# A three-helix binder against a DUF1642 domain: which side chains suit the site?

The target is a DUF1642 domain-containing protein from an unclassified Enterococcus; the stretch shown may be one domain of it. The binder is a 66-residue, three-helix minibinder.

Target sequence: MNKQELIEKIEARNVCDLAVSDSFKNGFNTMKGIAVDLASELDEPVKPEVTQFVADWYEQHKDILDYSIWEACVNSIADYDDLEGTTGNEFYDWLINAGGKDGEHERITLLVHMKDGYTVKEPKWVVKFEDAGCEFYFTWWSNIYKTNDNPLSPDGHTDKTDTTVFKFADKAKAEAVAVLVEGSVEEV

Starting binder sequence: SEEEEEEIYELAKNLLESMIKRGLTDVEKAIIFLEVVKSADFLTKEQIKQFARSVKELFEEYRRRQ

Predicted structure:
């Protein structure tokens, strides 16, 4: 039940003017006003941000989800090897390997609410490399090293989440940089 | 083995009948089904698939009779 539906149900509660005292009627209307005010203070859920493969699975099965979420889950496991491509296997792993004890509850709740709107997380890529035995995340090419004959020298930051870490939108470009710095690509 | 297949079918049947008898919502059935699959680390992937297929077929038969 969403916020507007709750408010509508509260506002539909009325007393018969002729069946109760003015004092009771005033108290009831005061309580009703308080309940509406509290319901209005409920935050609307932020639209969930999901990965592309969750969105793909949802769009493929959304007609069934309106009738039976559990049948969609059963079918996904019963037929996962029969799904085209790798999307079914990724969804199976996502669904079953939910973190923590309540992870699958959260994932089922997410799927039930995707009909109200969602956004797709666009993947970004970072490049990890090693220098002097330490791991760094590629930020850009060094300007200081240009005094030598080596034209490509990476700078990096040890904190993957630092704002200076360069985030590639194109995995192929991240892979190319990873080759040049003898590193690896990680999704963020 | 044929004996393991029968045990998996009986597990699916017992789970489904219990969930229907208790009148669980579709969300509750989904969560319980996934918890059972997740806890079945002693089963192979093919046996888990057989279990899910048995639940699917048994429920489709239940719906036809309603």
């Amino acid at each position: 039940m969403n916020k507007q539906e709750l408010i509508e149900k509260i506002e539909a509660r009325n007393v018969c003017d002729l069946a109760v005292s003015d004092s009771f009627k005033n108290g009831f209307n005061t309580m009703k006003g308080i309940a509406v005010d509290l319901a209005s203070e409920l935050d609307e859920p932020v639209k969930p941000e999901v990965t592309q493969f969750v969105a793909d699975w949802y769009e493929q099965h959304k007609d069934i989800l309106d009738y039976s979420i559990w049948e969609a889950c059963v079918n996904s496991i019963a037929d996962y090897d029969d799904l085209e491509g790798t999307t079914g296997n990724e969804f199976y792993d996502w669904l079953i390997n939910a973190g923590g004890k309540d992870g699958e509850h959260e994932r089922i709740t997410l799927l039930v609410h995707m009909k109200d709107g969602y956004t797709v997380k666009e993947p970004k890529w970072v490049v990890k490399f090693e220098d002097a035995g330490c791991e760094f995340y590629f930020t850009w090419w060094s300007n200081i090293y240009k005094t030598n004959d080596n034209p490509l020298s990476p700078d990096g930051h040890t904190d993957k989440t630092d704002t200076t870490v360069f985030k590639f939108a194109d995995k192929a470009k991240a892979e190319a940089v990873a080759v040049l710095v003898e590193g690896s690509v990680e999704e963020v | 083995s044929e004996e393991e297949e029968e045990e998996i079918y009986e597990l699916a049947k017992n789970l489904l009948e219990s969930m229907i008898k208790r009148g669980l919502t579709d969300v509750e059935k989904a969560i319980i089904f996934l918890e059972v699959v997740k806890s079945a680390d002693f089963l192979t992937k093919e046996q888990i698939k057989q279990f899910a297929r048995s639940v699917k077929e048994l429920f489709e038969e239940y719906r036809r009779r309603q």

## The site and the starting binder

All structures and all effects on binding here are computed, taken from a structure prediction model and its scoring of the interface; nothing was measured.

The target offers a greasy surface built mainly from helices: W70, C73, V74, I77 and A78 on one, I108 and V112 on another. Charge surrounds it, with target D66 and E71 near W70, D79 and D82 past A78, and E104 and H105 beside I108.

The starting binder lays helix 2 over this surface. Its F33 packs on target V74 and I77, its V37 on target I77 and I96, and its L34 on target L95, E104 and I108. Binder A30 sits against target W70 and I108. From helix 3, binder V55 and F59 reach target W70, while K49, R53, K56 and R63 form salt bridges with target acids. One awkward spot is binder E35, close to target E104, which carries the same charge.

In each question below, the template is the best design so far.

## Across helix 2

What's the verdict on the variant I31K, I48N, F59L?

Neutral: predicted binding is about the same, and the template stays as it was. Binder I31 packs on target H105, and K31 keeps that contact while adding target I108. Position 48 goes from a faint touch on target I77 and Y92 to a hydrogen bond with Y92. L59 still covers target W70 and E71, as F59 did. A likely reading is that lysine's long carbon chain can stand in for isoleucine at this edge, though three replacements together can hide opposing effects.

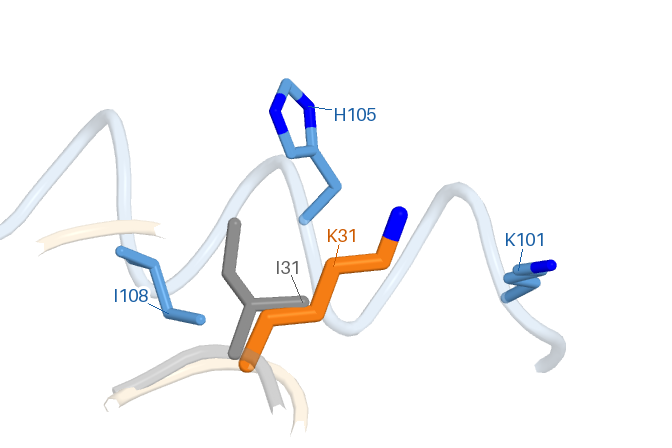
Close-up of I31K, with target residues K101, H105 and I108. In every panel, a dashed line is a polar contact in that particular model; the text counts only contacts that most of the models share.

Evaluate how F33H affects this binder compared with the template.

It probably underperforms the template, which is kept. Binder F33 lies mid-helix, packed on target V74 and I77. With H33 the model does not settle on a trustworthy placement, so there are no new contacts to read. The probable reason is polarity: histidine is aromatic too, but it is smaller and more polar than phenylalanine, a poorer match for two greasy side chains.

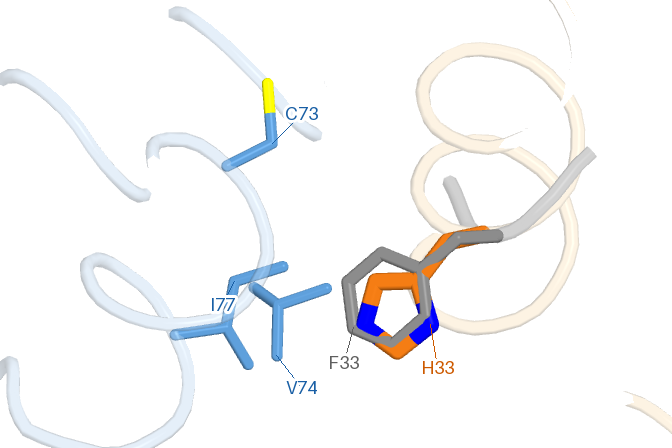
Close-up of F33H laid onto the earlier design's pose, with target residues C73, V74 and I77.

With the variant A30R, V37T, K38R, does the binder become less sticky toward the target?

Yes, much less sticky, by prediction, and the template is unchanged. In it, binder A30 fits against target W70 and I108, V37 packs on target I77 and I96, and K38 pairs with target E104 and hydrogen-bonds to the backbone of target G100. No dependable pose emerges for the variant. A large, charged arginine in place of a small alanine is a plausible source of trouble, but the three replacements came together and none can be blamed alone.

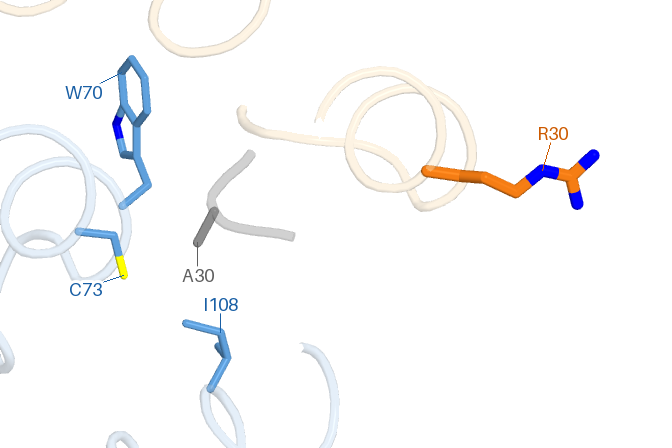
Close-up of A30R laid onto the earlier design's pose, with target residues W70, C73 and I108.

Does the V37Y variant gain or lose affinity for the target?

It is predicted to lose affinity, so the template stands. This is position 37 tested by itself. Binder V37 is a compact greasy residue against target I77 and I96. The model cannot place the Y37 version with confidence, so what replaces those contacts is unknown. Size is the likeliest problem: tyrosine is much bulkier than valine, and it also brings a polar hydroxyl.

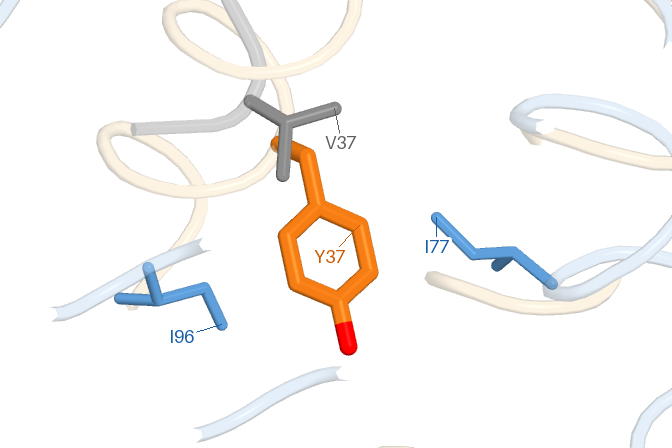
Close-up of V37Y, with target residues I77 and I96.

## Around target W70

After the F59H replacement, does binding to the target go down?

No, it is predicted to go up, and the F59H design becomes the new template. Binder position 59, on helix 3, touches target W70 and E71 both before and after. The one recorded gain lies elsewhere: binder F33 now also packs on target W70. Histidine remains aromatic while being more polar, which may suit a spot shared by a tryptophan and an acid. Still, the contacts barely change, and they do not fully explain the improvement.

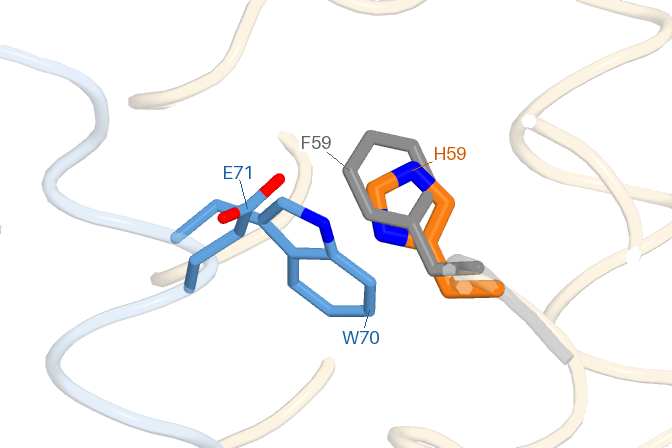
Close-up of F59H, with target residues W70 and E71.

What's the verdict on the variant L16V, F33Y, A52V?

Unfavourable, with much weaker predicted binding; the template is retained. Before the change, binder L16 on helix 1 packs on target W70, F33 packs on target W70, V74 and I77, and A52 on helix 3 sits against target I77 and A78. The changed binder gets no reliable pose. Each replacement alters size or polarity at a greasy contact, and F33Y adds a hydroxyl where the neighbours are mostly nonpolar. Which of the three does the damage cannot be told from this variant.

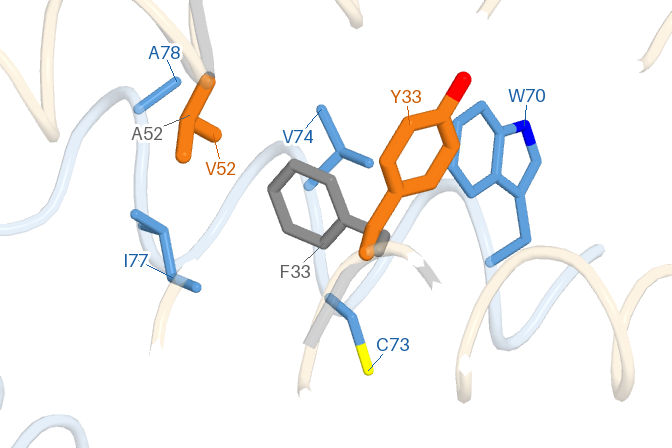
Close-up of F33Y and A52V laid onto the earlier design's pose, with target residues W70, C73, V74, I77 and A78.

Evaluate how E35M, R53M and V55A together affect this binder compared with the template.

The variant probably matches the template, which does not change. M35 still packs on target E104, now without the like charge that E35 held there. M53 keeps target A78 but gives up the salt bridge with target D82 and the hydrogen bond to the backbone of A78. A55 keeps target W70 and loses V74. Elsewhere, binder A30 loses W70 and H59 loses E71. Perhaps the relief of repulsion at position 35 offsets the lost contacts, but the grouping prevents a firm answer.

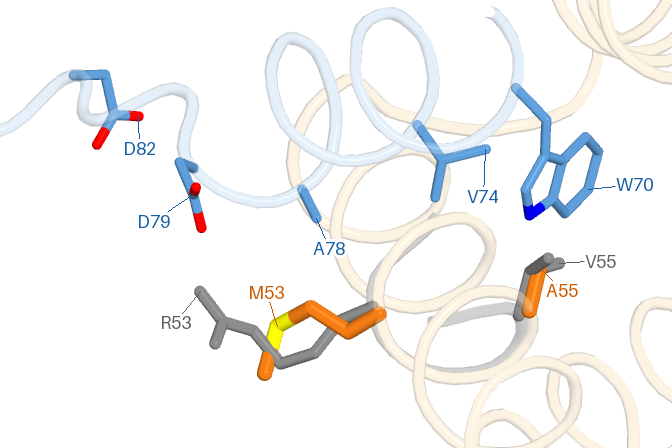
Close-up of R53M and V55A, with target residues W70, V74, A78, D79 and D82.

## Where helix 2 begins

With the D26P variant, does the binder become less sticky toward the target?

No, it becomes much stickier, by prediction, and D26P is carried forward in the new template. Binder D26, near the start of helix 2, hydrogen-bonds to target S68 and packs on W70. P26 packs instead on target D66 and Y67, and the whole binder shifts. Binder V27 now meets target D66, A30 meets C73 and L34 meets I77. In exchange, L16 loses W70, A30 loses I108 and L34 loses L95. A reasonable inference is that removing a negative charge lets this end of the helix settle beside target D66, itself an acid.

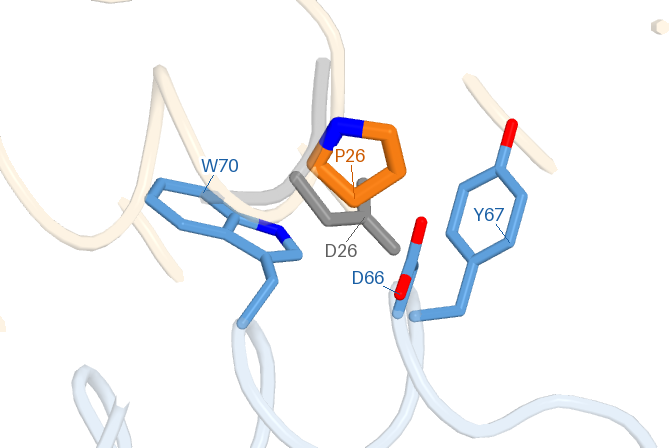
Close-up of D26P, the old binder laid onto the new pose, with target residues D66, Y67 and W70.

Does the F33R variant gain or lose affinity for the target?

It is predicted to lose a great deal of affinity, and the template holds. In the shifted pose, binder F33 is buried more fully than at the start, packing on target W70, C73, V74 and I77. R33 leaves the model without a convincing pose. The natural explanation is that a charged side chain is costly among these mostly greasy neighbours, where no acid is in contact to pair with it.

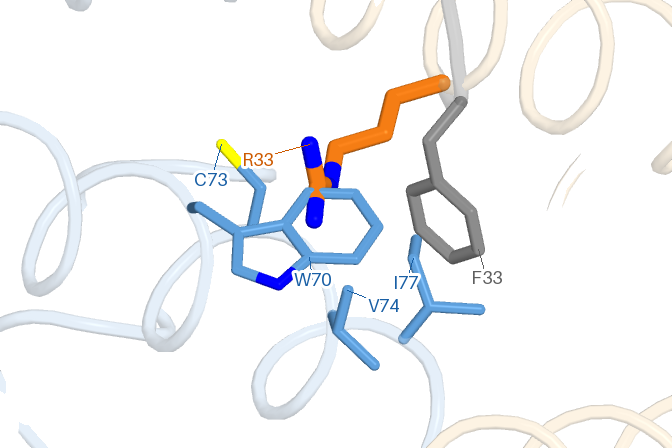
Close-up of F33R laid onto the earlier design's pose, with target residues W70, C73, V74 and I77.

After the V27T replacement, is binding to the target going down?

Yes, it is expected to go down, and V27 stays in the template. Binder V27 packs on target D66 and V112. T27 makes a hydrogen bond to D66 but no longer packs on V112, and the pose shifts again. Threonine is close to valine in size but more polar, so the new hydrogen bond probably does not repay the lost greasy contact.

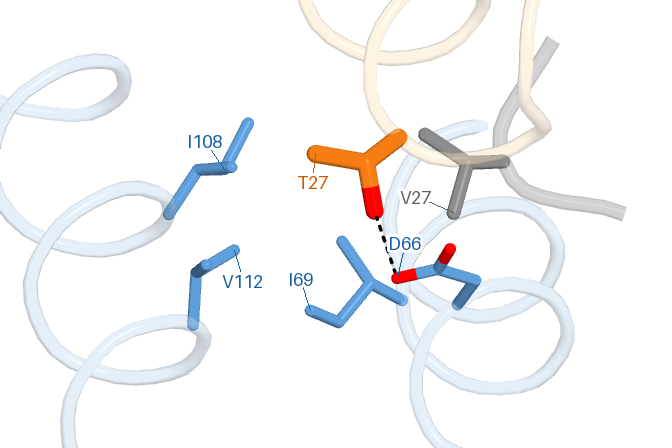
Close-up of V27T, with target residues D66, I69, I108 and V112.

## The end of helix 3 and the H105 edge

What's the verdict on R63Y?

Neutral: predicted binding is unchanged, and the template keeps R63. This residue, near the end of helix 3, forms a salt bridge with target E71. Y63 has no steady contact with the target at all. Binder E46 also stops sitting close to target D82, which has the same charge. The salt bridge at position 63 therefore seems to contribute little, perhaps because it lies at the rim, or the eased repulsion at E46 may make up for it.

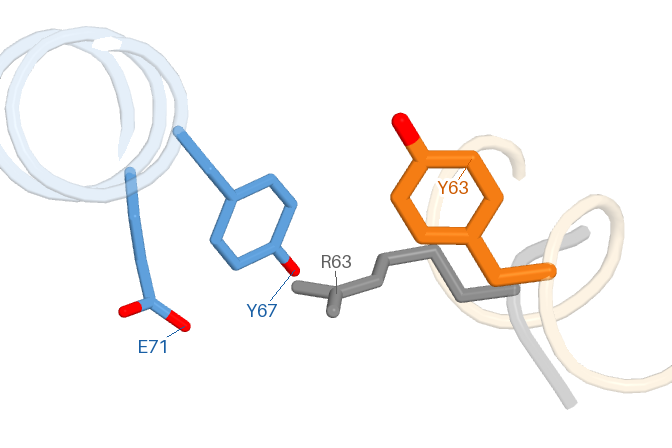
Close-up of R63Y, with target residues Y67 and E71.

Evaluate how L34E affects this binder compared with the template.

It probably underperforms, and the template is untouched. Binder L34 packs on target C73, I77 and E104. E34 turns to other partners, with a hydrogen bond to target H105 and packing on H105 and I108, while binder R63 gains target Y67. Even with a new polar contact, the variant ranks lower. The likely cost is the loss of greasy packing on C73 and I77, which a charged side chain cannot replace.

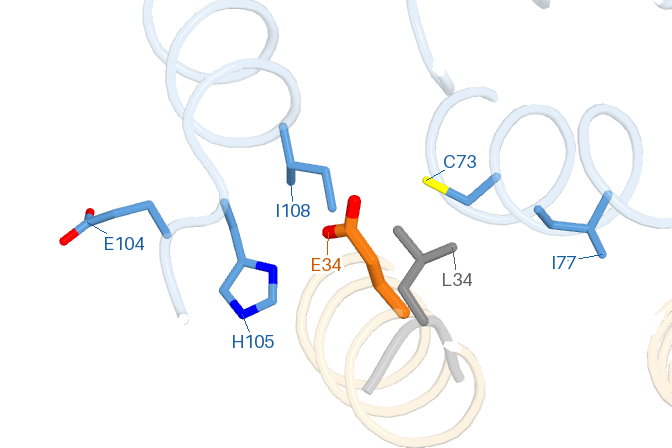
Close-up of L34E, with target residues C73, I77, E104, H105 and I108.

With the variant K29M, E35D, I48L, does the binder become less sticky toward the target?

No, it is predicted to be stickier, and all three replacements enter the new template. M29 packs on target W70, just as K29 did. D35 gains a hydrogen bond to target H105, where E35 had no steady contact in the shifted pose. L48 only grazes target I77, much like I48. Binder H59 and R63 both gain target Y67, while K49 loses its salt bridge with D82. The hydrogen bond at D35 is the clearest new contact, and greasy methionine should suit a tryptophan, but the credit cannot be divided among the three.

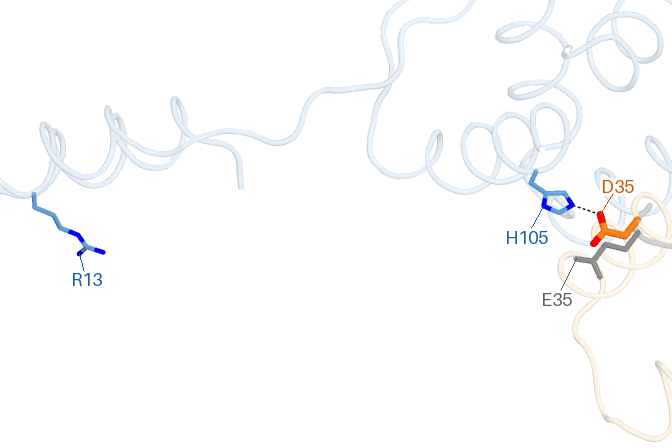
Close-up of E35D, with target residues R13 and H105.

Does the variant L34F, K38E, V55R gain or lose affinity for the target?

It is predicted to lose affinity heavily, so the template remains. There, binder L34 packs on target C73, I77 and E104, K38 forms a salt bridge with E104 and hydrogen-bonds to the backbone of target K101, and V55 packs on W70. The model finds no believable pose for the variant. K38E is an obvious suspect, since it replaces an attractive charge beside target E104 with a repelling one, yet the other two replacements may matter as much.

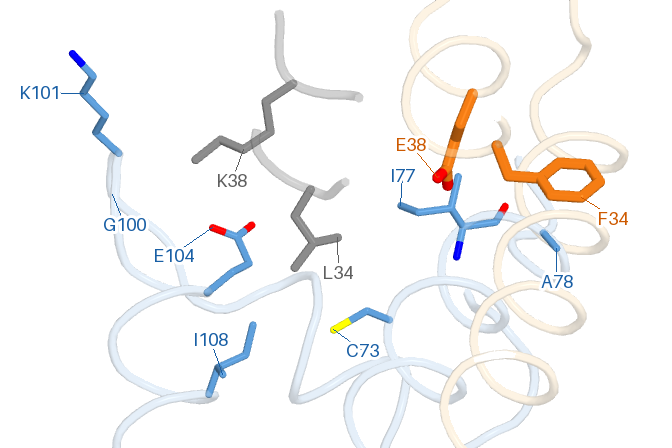
Close-up of L34F and K38E laid onto the earlier design's pose, with target residues C73, I77, A78, G100, K101, E104 and I108.

## Helix 2's first turn again

After the P26H replacement, is binding to the target going down?

No, it stays level, by prediction, and the template keeps P26. H26 holds on to target D66 and Y67 and adds W70. The extra contact brings no predicted gain. Proline's special shape therefore does not look essential here; a side chain without a negative charge may be enough.

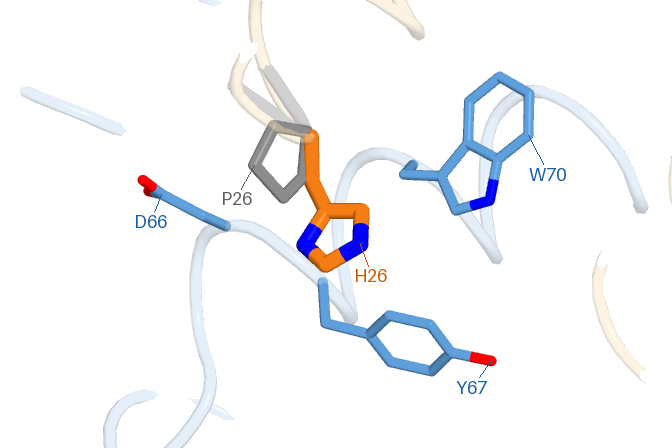
Close-up of P26H, with target residues D66, Y67 and W70.

What's the verdict on the variant P26D, V27T, Q47E?

Unfavourable, with much weaker predicted binding, and the template is kept. D26 goes back to hydrogen-bonding with target S68 and packing on W70, leaving D66 and Y67. T27 makes only faint contact with target I69, I108 and V112, and position 47 has no steady contact before or after. Deeper in, binder A30 loses W70, while F33 and L34 both lose C73. Binder D35 also ends up close to target E104, like charge to like. An acid near target D66 again fits the result, although V27T may share the blame.

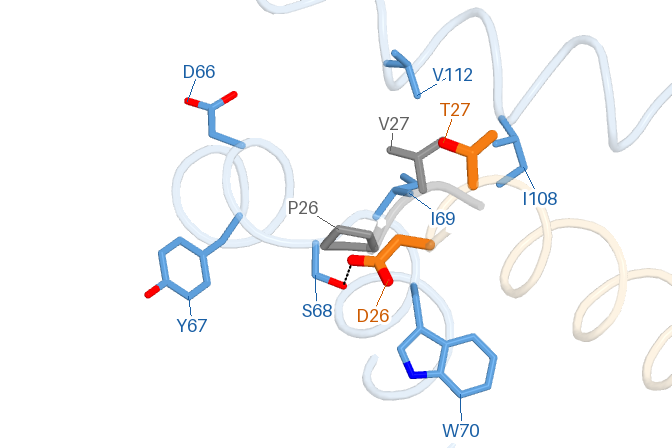
Close-up of P26D and V27T, with target residues D66, Y67, S68, I69, W70, I108 and V112.

Evaluate how P26L affects this binder compared with the template.

It probably matches the template, which stays as it is. L26 packs on target D66 and Y67 and, like H26, adds W70. Proline, histidine and leucine are thus predicted to be interchangeable at this position. They differ in shape and polarity, but none is negatively charged, which supports the charge explanation.

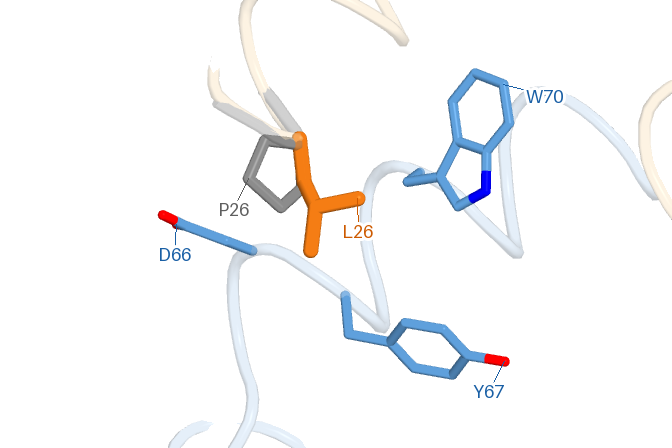
Close-up of P26L, with target residues D66, Y67 and W70.

## The best design and what the site wants

The best design carries D26P, K29M, E35D, I48L and F59H, and its predicted binding is far stronger than that of the start.

Final binder sequence: SEEEEEEIYELAKNLLESMIKRGLTPVEMAIIFLDVVKSADFLTKEQLKQFARSVKELHEEYRRRQ

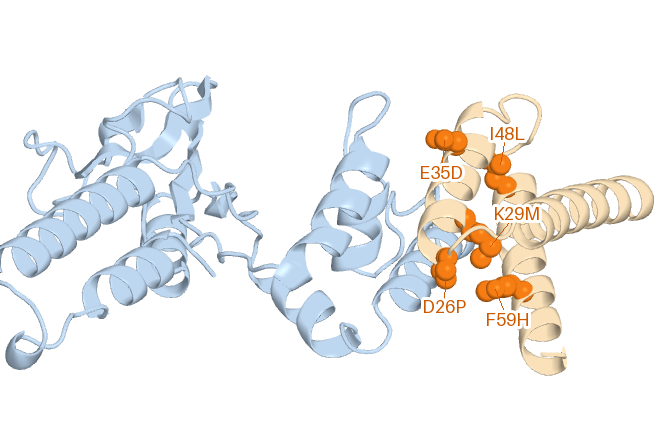
The whole final complex, target in pale blue and binder in pale orange, with the side chains that differ from the start as orange spheres.

The predictions favor a greasy core on helix 2. Position 33 wants phenylalanine against target W70, C73, V74 and I77: histidine weakens binding and arginine weakens it greatly, while tyrosine was tried only within a failing group. Position 34 wants leucine rather than glutamate, position 37 valine rather than tyrosine, and position 27 valine rather than threonine. Position 30 probably needs to stay small, though its arginine came with other changes.

At position 26, beside target D66 and Y67, the predictions favor a side chain without a negative charge. Proline, histidine and leucine serve equally well, and aspartate is the one to avoid.

Around target W70, histidine at position 59 is favored over phenylalanine. Methionine at 29 and aspartate at 35, which reaches target H105, belong to an improved group, so their separate worth is open. Keeping lysine at 38 to face target E104 is sensible, but its replacements were never tested alone.

The rim is more forgiving: position 63 tolerates losing its salt bridge, and position 31 appears to accept lysine. In short, the predictions favor filling the groove with well-fitted greasy side chains, keeping charge out of it, and keeping acids away from target D66 and E104 unless they find a partner such as H105.